# Nanobody design against a CENP-V/GFA domain-containing protein

The target is a CENP-V/GFA domain-containing protein from Hyphomicrobiales, and the sequence shown may be a single domain of it.

Target sequence: MTMKKGKCLCGYIVFEVQANPIYMVNCFCRDCQIVSGSQFYGAYGVTLNSGIKNLSNEPSSYKVISDSGRENTRKFCPKCGSRVWAEIPDLNLASVSGFALEDRSHFKPTINYHIKQAPKWCLIDKKMTSYEEQEVLATDQSD

Starting nanobody, numbered sequentially rather than by an antibody scheme: QVQLQESGGGLVQAGGSLRLSCAASGNSISNLIMGWYRQAPGKEREFVAAILLANLTNYADSVKGRFTISRDNAKNTVYLQMNSLKPEDTAVYYCASLNRPYWGQGTQVTVSS

Predicted starting complex, target first:
Amino acid sequence: MTMKKGKCLCGYIVFEVQANPIYMVNCFCRDCQIVSGSQFYGAYGVTLNSGIKNLSNEPSSYKVISDSGRENTRKFCPKCGSRVWAEIPDLNLASVSGFALEDRSHFKPTINYHIKQAPKWCLIDKKMTSYEEQEVLATDQSD
Amino acid sequence: QVQLQESGGGLVQAGGSLRLSCAASGNSISNLIMGWYRQAPGKEREFVAAILLANLTNYADSVKGRFTISRDNAKNTVYLQMNSLKPEDTAVYYCASLNRPYWGQGTQVTVSS
Repeated sequence: MTMKKGKCLCGYIVFEVQANPIYMVNCFCRDCQIVSGSQFYGAYGVTLNSGIKNLSNEPSSYKVISDSGRENTRKFCPKCGSRVWAEIPDLNLASVSGFALEDRSHFKPTINYHIKQAPKWCLIDKKMTSYEEQEVLATDQSD
Repeated sequence: QVQLQESGGGLVQAGGSLRLSCAASGNSISNLIMGWYRQAPGKEREFVAAILLANLTNYADSVKGRFTISRDNAKNTVYLQMNSLKPEDTAVYYCASLNRPYWGQGTQVTVSS
């Protein structure tokens, strides 16, 4: 198993992924578009309690609690704003930004979530498995 | 709206196996994150396993390699196969949907040494 380093844009936040990924997905939900500033958030999922280690300064946090009480705490750099990971304790998951990995060749998503919310101009790779349904690893939206 | 019913608990000797079932009614679970949690007396409820879309799975470190979560969408049921059981696995096991606060009533698992 290879340890993989990640960082924010400015280097203030440095971390290490210490587990193999449980998933690699692109989430196109509205919240993920906003937090990433992109068409999707590229999620590299590892176990929370043993799969990620902060090696540097403490990131800033933004927590959302769903109607079901499920916490999703987004971590970002207080200096440059880069999203680095999210913590989902009820699933024992850390959803690392795949693009924060220093060697980005390790981020190879095979699944797209919430493509119904993708901008119409967005090209979706037909070789990937795509779901139009509510993305369960992003914010649970109350409708 | 969704009702969850756990079953399959019981008394088993250390090293044995049990399969827990979580039958859902009211709505389909095919697009939900489903999980198993457990609570021993005097302790907080803890995460055991989860199954996500595309049947991606995650486990607590203490059960990885011994427990397997799965689901059968045709039967609207989630399973937890528990192998190589240890006395520390003794607890009430709960099934839950993580999109909504639906909890089952739990099923007791007791592992004797």

All structures and binding outcomes here are computed, and none has been measured in an experiment.

## Round 1: position 58

Changing the binder's CDR2 asparagine 58 to isoleucine is predicted to be deleterious. Asn58 rests against target Ile22 and Leu93 and hydrogen bonds to the backbone of Leu91 and Asn92. Isoleucine keeps only the Ile22 contact. Its hydrocarbon side chain cannot replace the amide's bonds, which probably outweighs a new hydrogen bond from binder Asn99 to target Arg70. The starting sequence remains the working design.

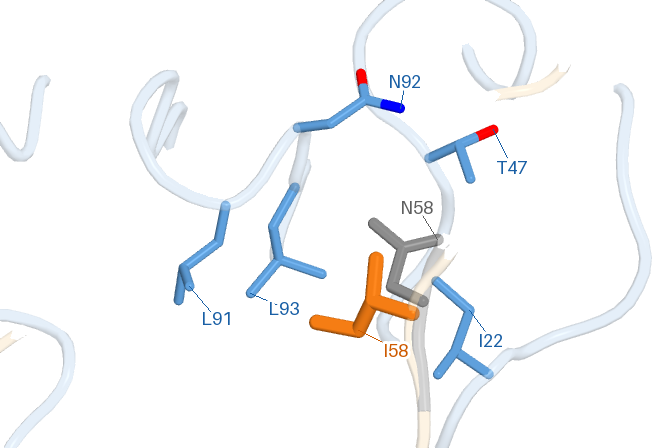
Asparagine 58 to isoleucine near Ile22, Leu91, Asn92 and Leu93, with the old side chain gray, the new one orange and target residues blue. Here and below, any dashes link polar atoms that lie close in one sampled model; the text goes by what most predictions agree on, which may be fewer bonds.

## Round 2: positions 33 and 54

With isoleucine 33 to aspartate in CDR1 and alanine 54 to phenylalanine in CDR2, predicted binding is much weaker. Binder Ile33 originally lies against target Leu91, and Ala54 against Tyr131. The variant cannot be placed reliably, so its contacts are unknown. A charge beside leucine or an ill-fitting ring could be responsible. Neither edit is kept.

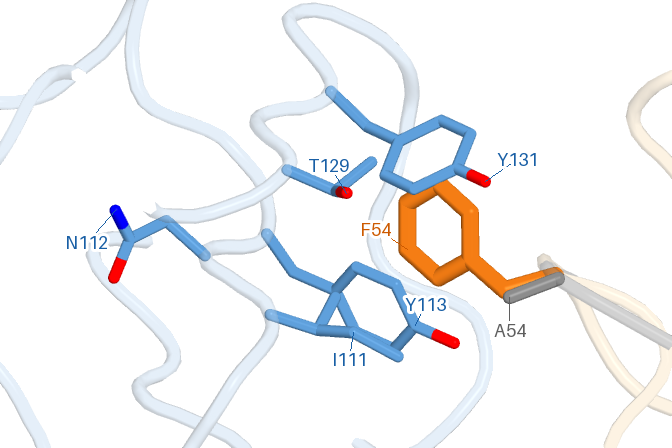
Alanine 54 to phenylalanine near target Ile111, Tyr113 and Tyr131, with the variant laid onto the earlier design's pose.

## Round 3: positions 52 and 54

Two CDR2 edits, leucine 52 to phenylalanine and alanine 54 to arginine, make the modelled interface deteriorate sharply. Beforehand, binder Leu52 only grazes target Leu93, while Ala54 meets Tyr131. No trustworthy binding arrangement emerges afterwards. Enlarging both side chains may crowd the loop, but their effects cannot be separated, and both are dropped.

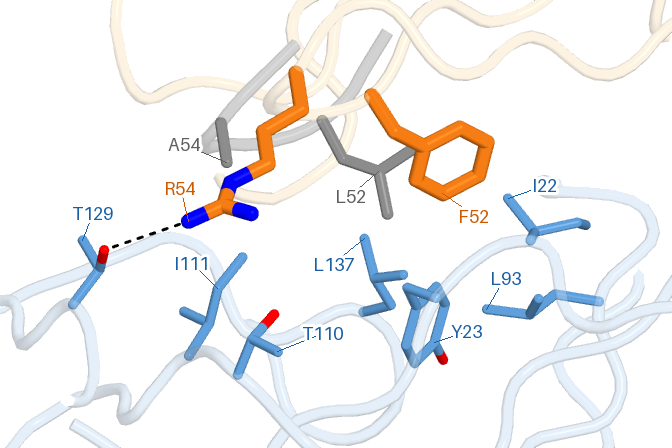
Leucine 52 to phenylalanine and alanine 54 to arginine near target Tyr23, Leu93 and Ile111.

## Round 4: positions 98 and 99

In CDR3, leucine 98 to methionine with asparagine 99 to threonine is predicted to be neutral. Binder Leu98 contacts target Leu91 and uses its backbone to hydrogen bond to Ser68 and Arg70. Methionine loses those bonds but lies against Arg70 and Leu91. Thr99 contacts target Glu135, whereas Asn99 just brushed Ser68. The added packing may offset the lost bonds, and the working design stays as it is.

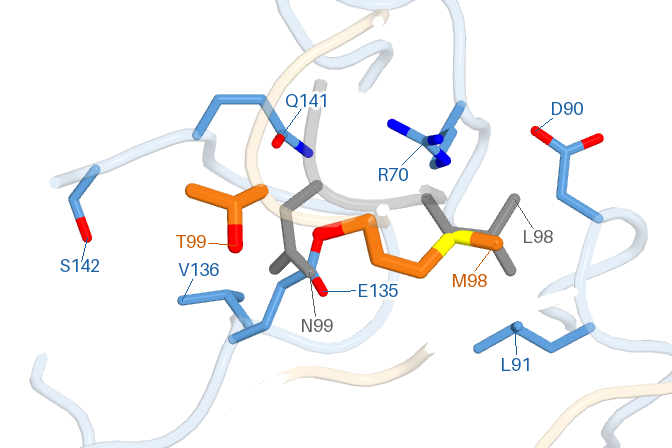
Leucine 98 to methionine and asparagine 99 to threonine near target Arg70, Leu91 and Glu135.

## Round 5: positions 33 and 58

The binder is predicted to bind more weakly with isoleucine 33 to asparagine and asparagine 58 to leucine. Position 33 exchanges its contact with target Leu91 for a hydrogen bond to the Glu135 backbone. Leu58 touches Ile22 and Leu91 but cannot make the amide's bonds.

The framework contacts change too. Binder Tyr37 loses its bond to the target Asp90 backbone, Phe47 leaves Asn92, and Asp61 switches from Ser50 to Asn49 and Asn92. The loss at position 58 echoes round 1, though either edit could contribute. Both are discarded.

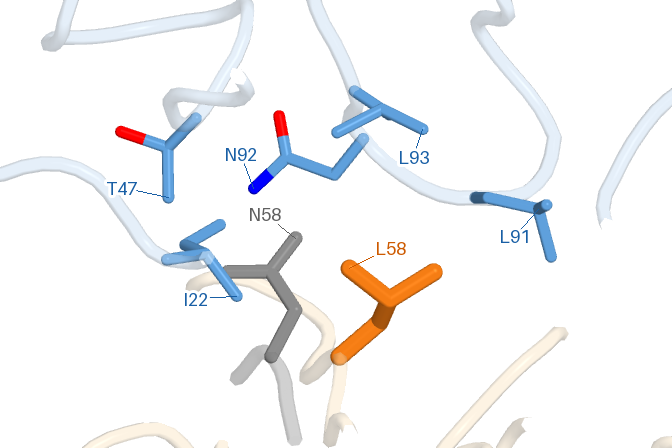
Asparagine 58 to leucine near target Ile22, Leu91, Asn92 and Leu93.

## Round 6: position 56

Leucine 56 to phenylalanine, in CDR2, is predicted to be beneficial. Leucine reaches only target Tyr23, whereas phenylalanine also meets Ile22, Val25 and Ile111. The broad aromatic ring likely covers this hydrophobic patch more fully. Phe56 enters the working design.

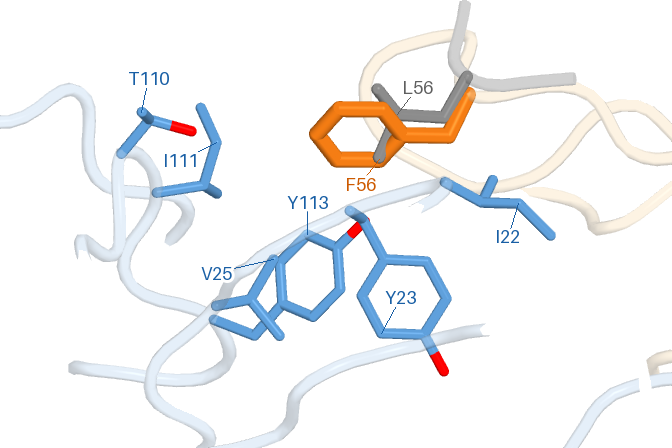
Leucine 56 to phenylalanine near target Ile22, Tyr23, Val25 and Ile111.

## Round 7: position 31

After asparagine 31 to arginine in CDR1, the modelled interface is about as good as before. Asparagine skims target Gln134 and Glu135, and arginine only skims Glu135. Despite the opposite charges, no salt bridge appears, suggesting that this position is peripheral. The edit is not retained.

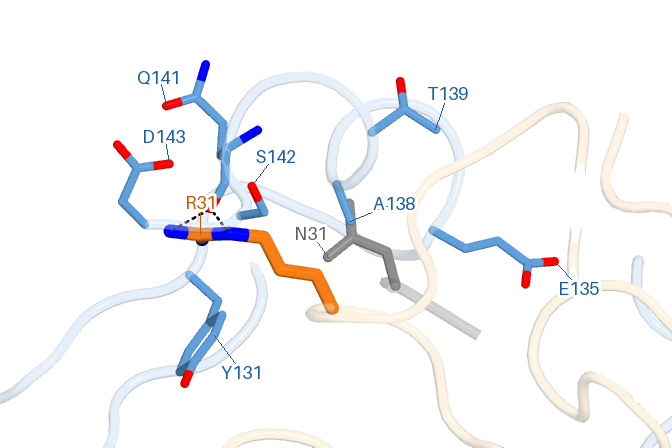
Asparagine 31 to arginine near target Tyr131 and Glu135.

## Round 8: positions 31 and 98

Combining asparagine 31 to lysine with leucine 98 to arginine makes predicted binding stronger. Binder Lys31 settles against target Gln134. Position 98 gives up its Leu91 contact and its backbone bond to Arg70, and instead hydrogen bonds to the Asp67 backbone and lies along Ser68. Arginine's long, polar side chain plausibly suits this target loop.

Elsewhere, binder Ile33 gains packing and a backbone hydrogen bond with target Arg70, and Asn99 bonds to the Gly69 backbone. This round cannot divide the credit between the edits, and both are carried forward.

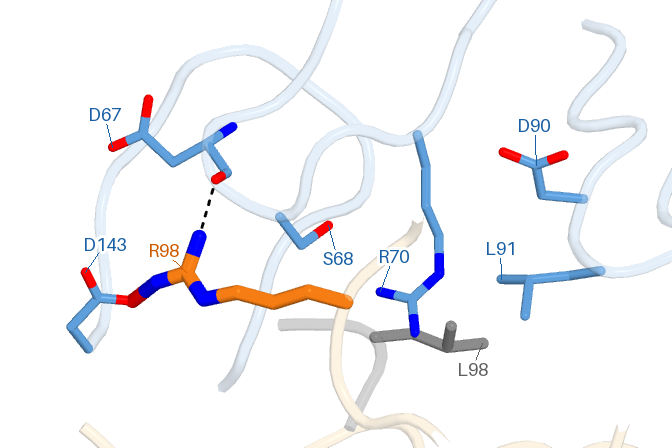
Leucine 98 to arginine near target Asp67, Ser68, Arg70 and Leu91.

## Round 9: positions 54 and 99

The modelled interface improves with alanine 54 to histidine and asparagine 99 to glycine. Where alanine touched only target Tyr131, histidine nestles against Ile111, Tyr113 and Tyr131 and hydrogen bonds to both tyrosines. Gly99 keeps a backbone-to-backbone bond with target Ser68 but loses asparagine's bonds to Gly69 and Asp90. Binder Asn58 also gains contact with target Thr47, while Leu53 leaves Tyr131.

Histidine's compact ring, able both to pack and to hydrogen bond, is a plausible source of the gain. It may fit where phenylalanine and arginine would not, but none of these is tested alone. Both edits join the working design.

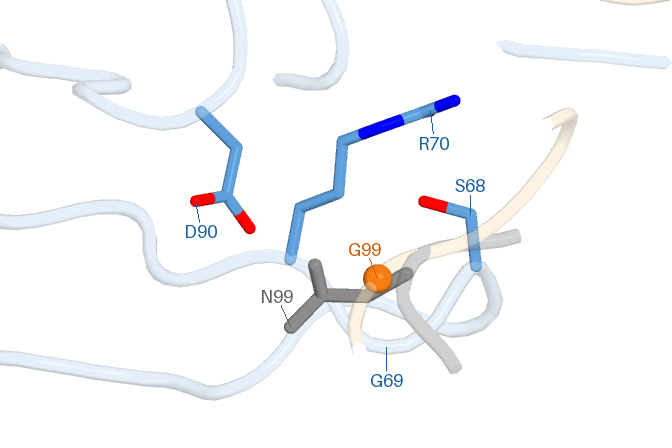
Asparagine 99 to glycine near target Ser68, Gly69, Arg70 and Asp90.

## Round 10: position 31

Lysine 31 to arginine leaves predicted binding essentially unchanged. In the working design, lysine now only brushes target Glu135 and Val136, and arginine is similarly loose beside Glu135 and Leu137. Neither positive side chain seems to find a firm partner. Lys31 stays.

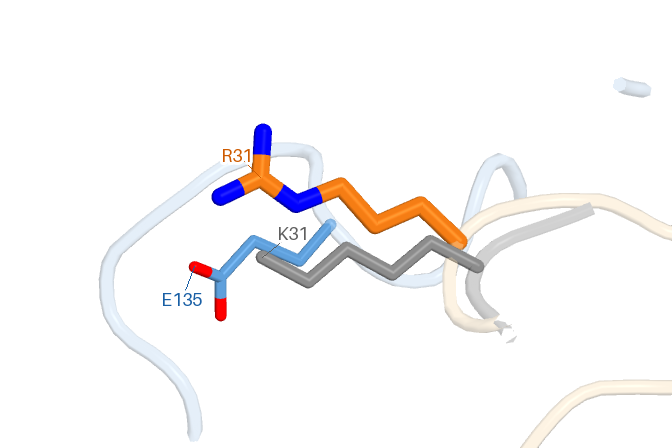
Lysine 31 to arginine near target Glu135.

## Round 11: position 33

Shortening isoleucine 33 to alanine is predicted to be neutral. Alanine loses packing against target Arg70 and Val136 but retains the Leu91 contact and the backbone bond to Arg70. Binder Leu52 also comes into contact with Leu91, perhaps compensating. The extra bulk of isoleucine appears dispensable, though the working design keeps it.

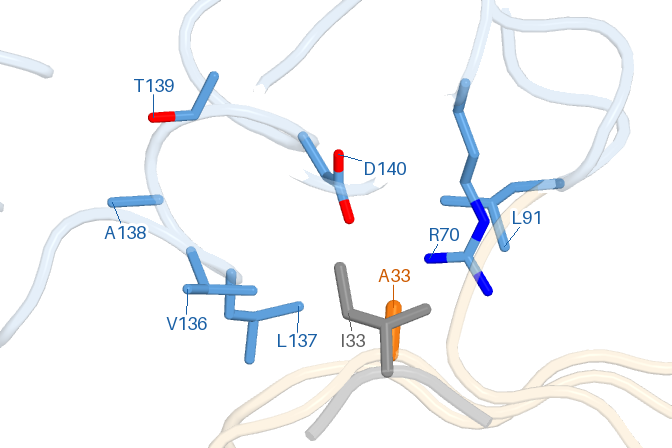
Isoleucine 33 to alanine near target Arg70, Leu91 and Val136.

## Round 12: position 58

Asparagine 58 to aspartate is predicted to be strongly deleterious. Asn58 sits among target Ile22, Thr47 and Leu93 while bonding to the Leu91 and Asn92 backbone, and the variant yields no dependable complex. Aspartate has nearly the same shape, but its side chain cannot donate hydrogen bonds and would bring a charge into largely hydrophobic surroundings. As with isoleucine and leucine, the missing amide is the likely problem. Asn58 is retained.

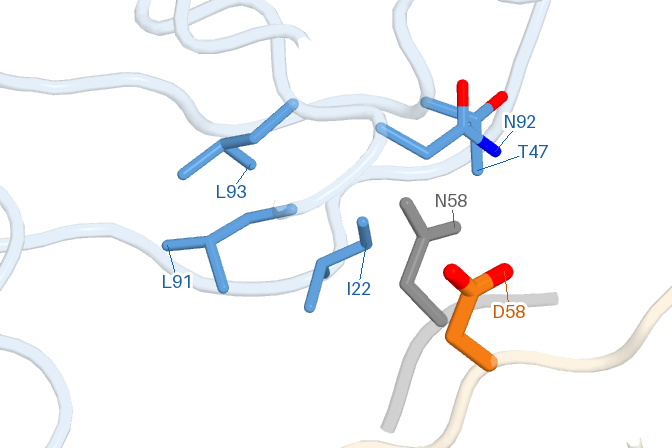
Asparagine 58 to aspartate near target Ile22, Thr47, Leu91, Asn92 and Leu93.

## Round 13: positions 58 and 98

Pairing asparagine 58 to leucine with arginine 98 to serine gives a design predicted to bind far more weakly. Leu58 contacts target Ile22, Leu91 and Leu93 without the amide's hydrogen bonds. Ser98 bonds to Arg70 through its backbone but loses arginine's contacts with Asp67 and Ser68.

Backbone bonds from binder Ile33 and Ser97 to target Arg70, and from Gly99 to Ser68, also disappear. Loosening both contact regions at once may explain the size of the drop. Neither edit is kept.

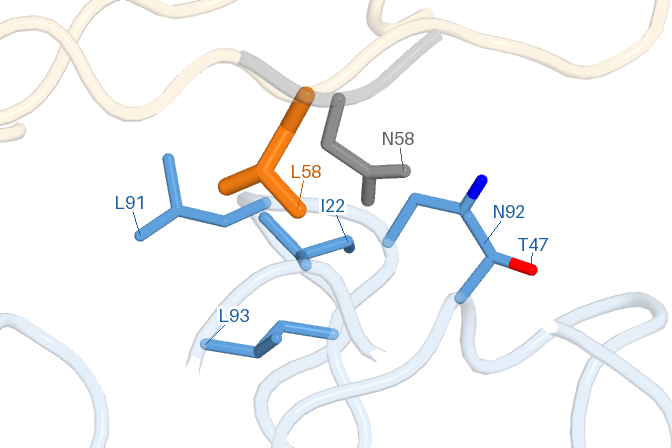
Asparagine 58 to leucine near target Ile22, Thr47, Leu91, Asn92 and Leu93.

## Round 14: positions 31 and 33

Together, lysine 31 to arginine and isoleucine 33 to alanine make little difference to predicted binding. Binder Arg31 makes only glancing contact with target Glu133, Glu135 and Val136. Ala33 again sheds the packing against Arg70 and Val136 while preserving the backbone bond to Arg70 and the Leu91 contact. This agrees with the separate edits, and the working design is unchanged.

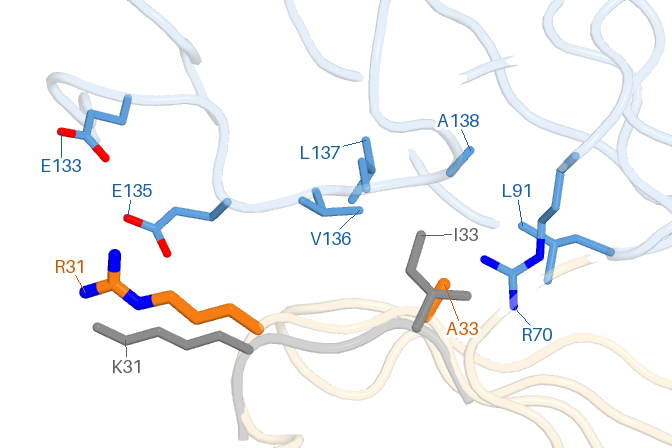
Isoleucine 33 to alanine and lysine 31 to arginine near target Arg70, Leu91, Glu135 and Val136.

## Round 15: position 31

Reverting lysine 31 to asparagine is predicted to be neutral. Asparagine, like lysine, only just reaches target Glu135, and binder Leu52 gains a contact with Leu137. Since the lysine is dispensable here, the gain in round 8 probably comes mainly from Arg98. The reversion is not adopted.

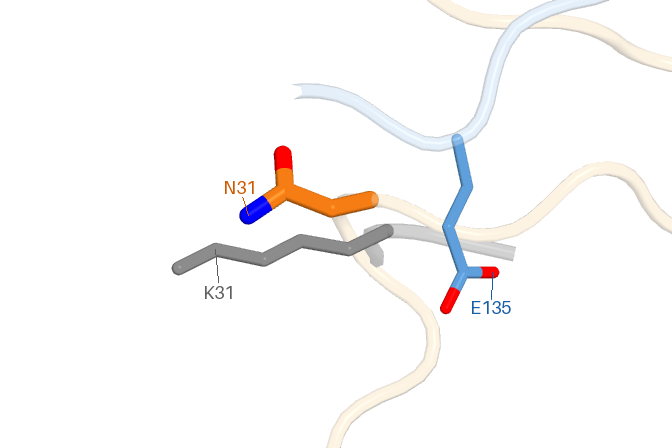
Lysine 31 to asparagine near target Glu135.

## The resulting design

The best design is the one reached in round 9, which differs from the start by Lys31, His54, Phe56, Arg98 and Gly99. It is predicted to bind much more tightly than the starting nanobody, and its interface is modelled with confidence.

Final sequence: QVQLQESGGGLVQAGGSLRLSCAASGNSISKLIMGWYRQAPGKEREFVAAILLHNFTNYADSVKGRFTISRDNAKNTVYLQMNSLKPEDTAVYYCASRGRPYWGQGTQVTVSS

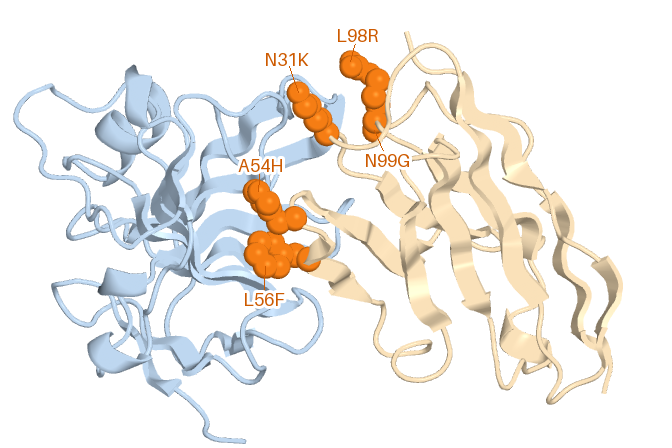
The whole final complex, with the target pale blue, the binder pale orange and side chains that differ from the start as orange spheres.

## What the target wants from a binder

In CDR2, the predictions favor asparagine at 58 to bond with the target's Leu91 and Asn92 backbone, and an aromatic ring at 56 to cover Tyr23 and Ile111. They also favor histidine at 54 against target Tyr113 and Tyr131, although that edit is tested only alongside Gly99.

In CDR3, they favor arginine at 98 reaching the target's Asp67 backbone, with binder backbone bonds from 97 to Arg70 and from 99 to Ser68. Framework Tyr37, Phe47 and Asp61, which are never edited, add contacts with target Asp90, Leu91, Asn92 and Ser50.

CDR1 is more permissive. Position 31 accepts asparagine, lysine or arginine, and position 33 accepts isoleucine or alanine, both of which keep the target Leu91 contact and the backbone bond to Arg70.

The clearest thing to avoid is a hydrophobic or acidic replacement for binder Asn58. Aspartate or asparagine at 33, phenylalanine at 52, phenylalanine or arginine at 54, and serine at 98 also warrant caution, though each is predicted to be deleterious only as part of a pair of edits.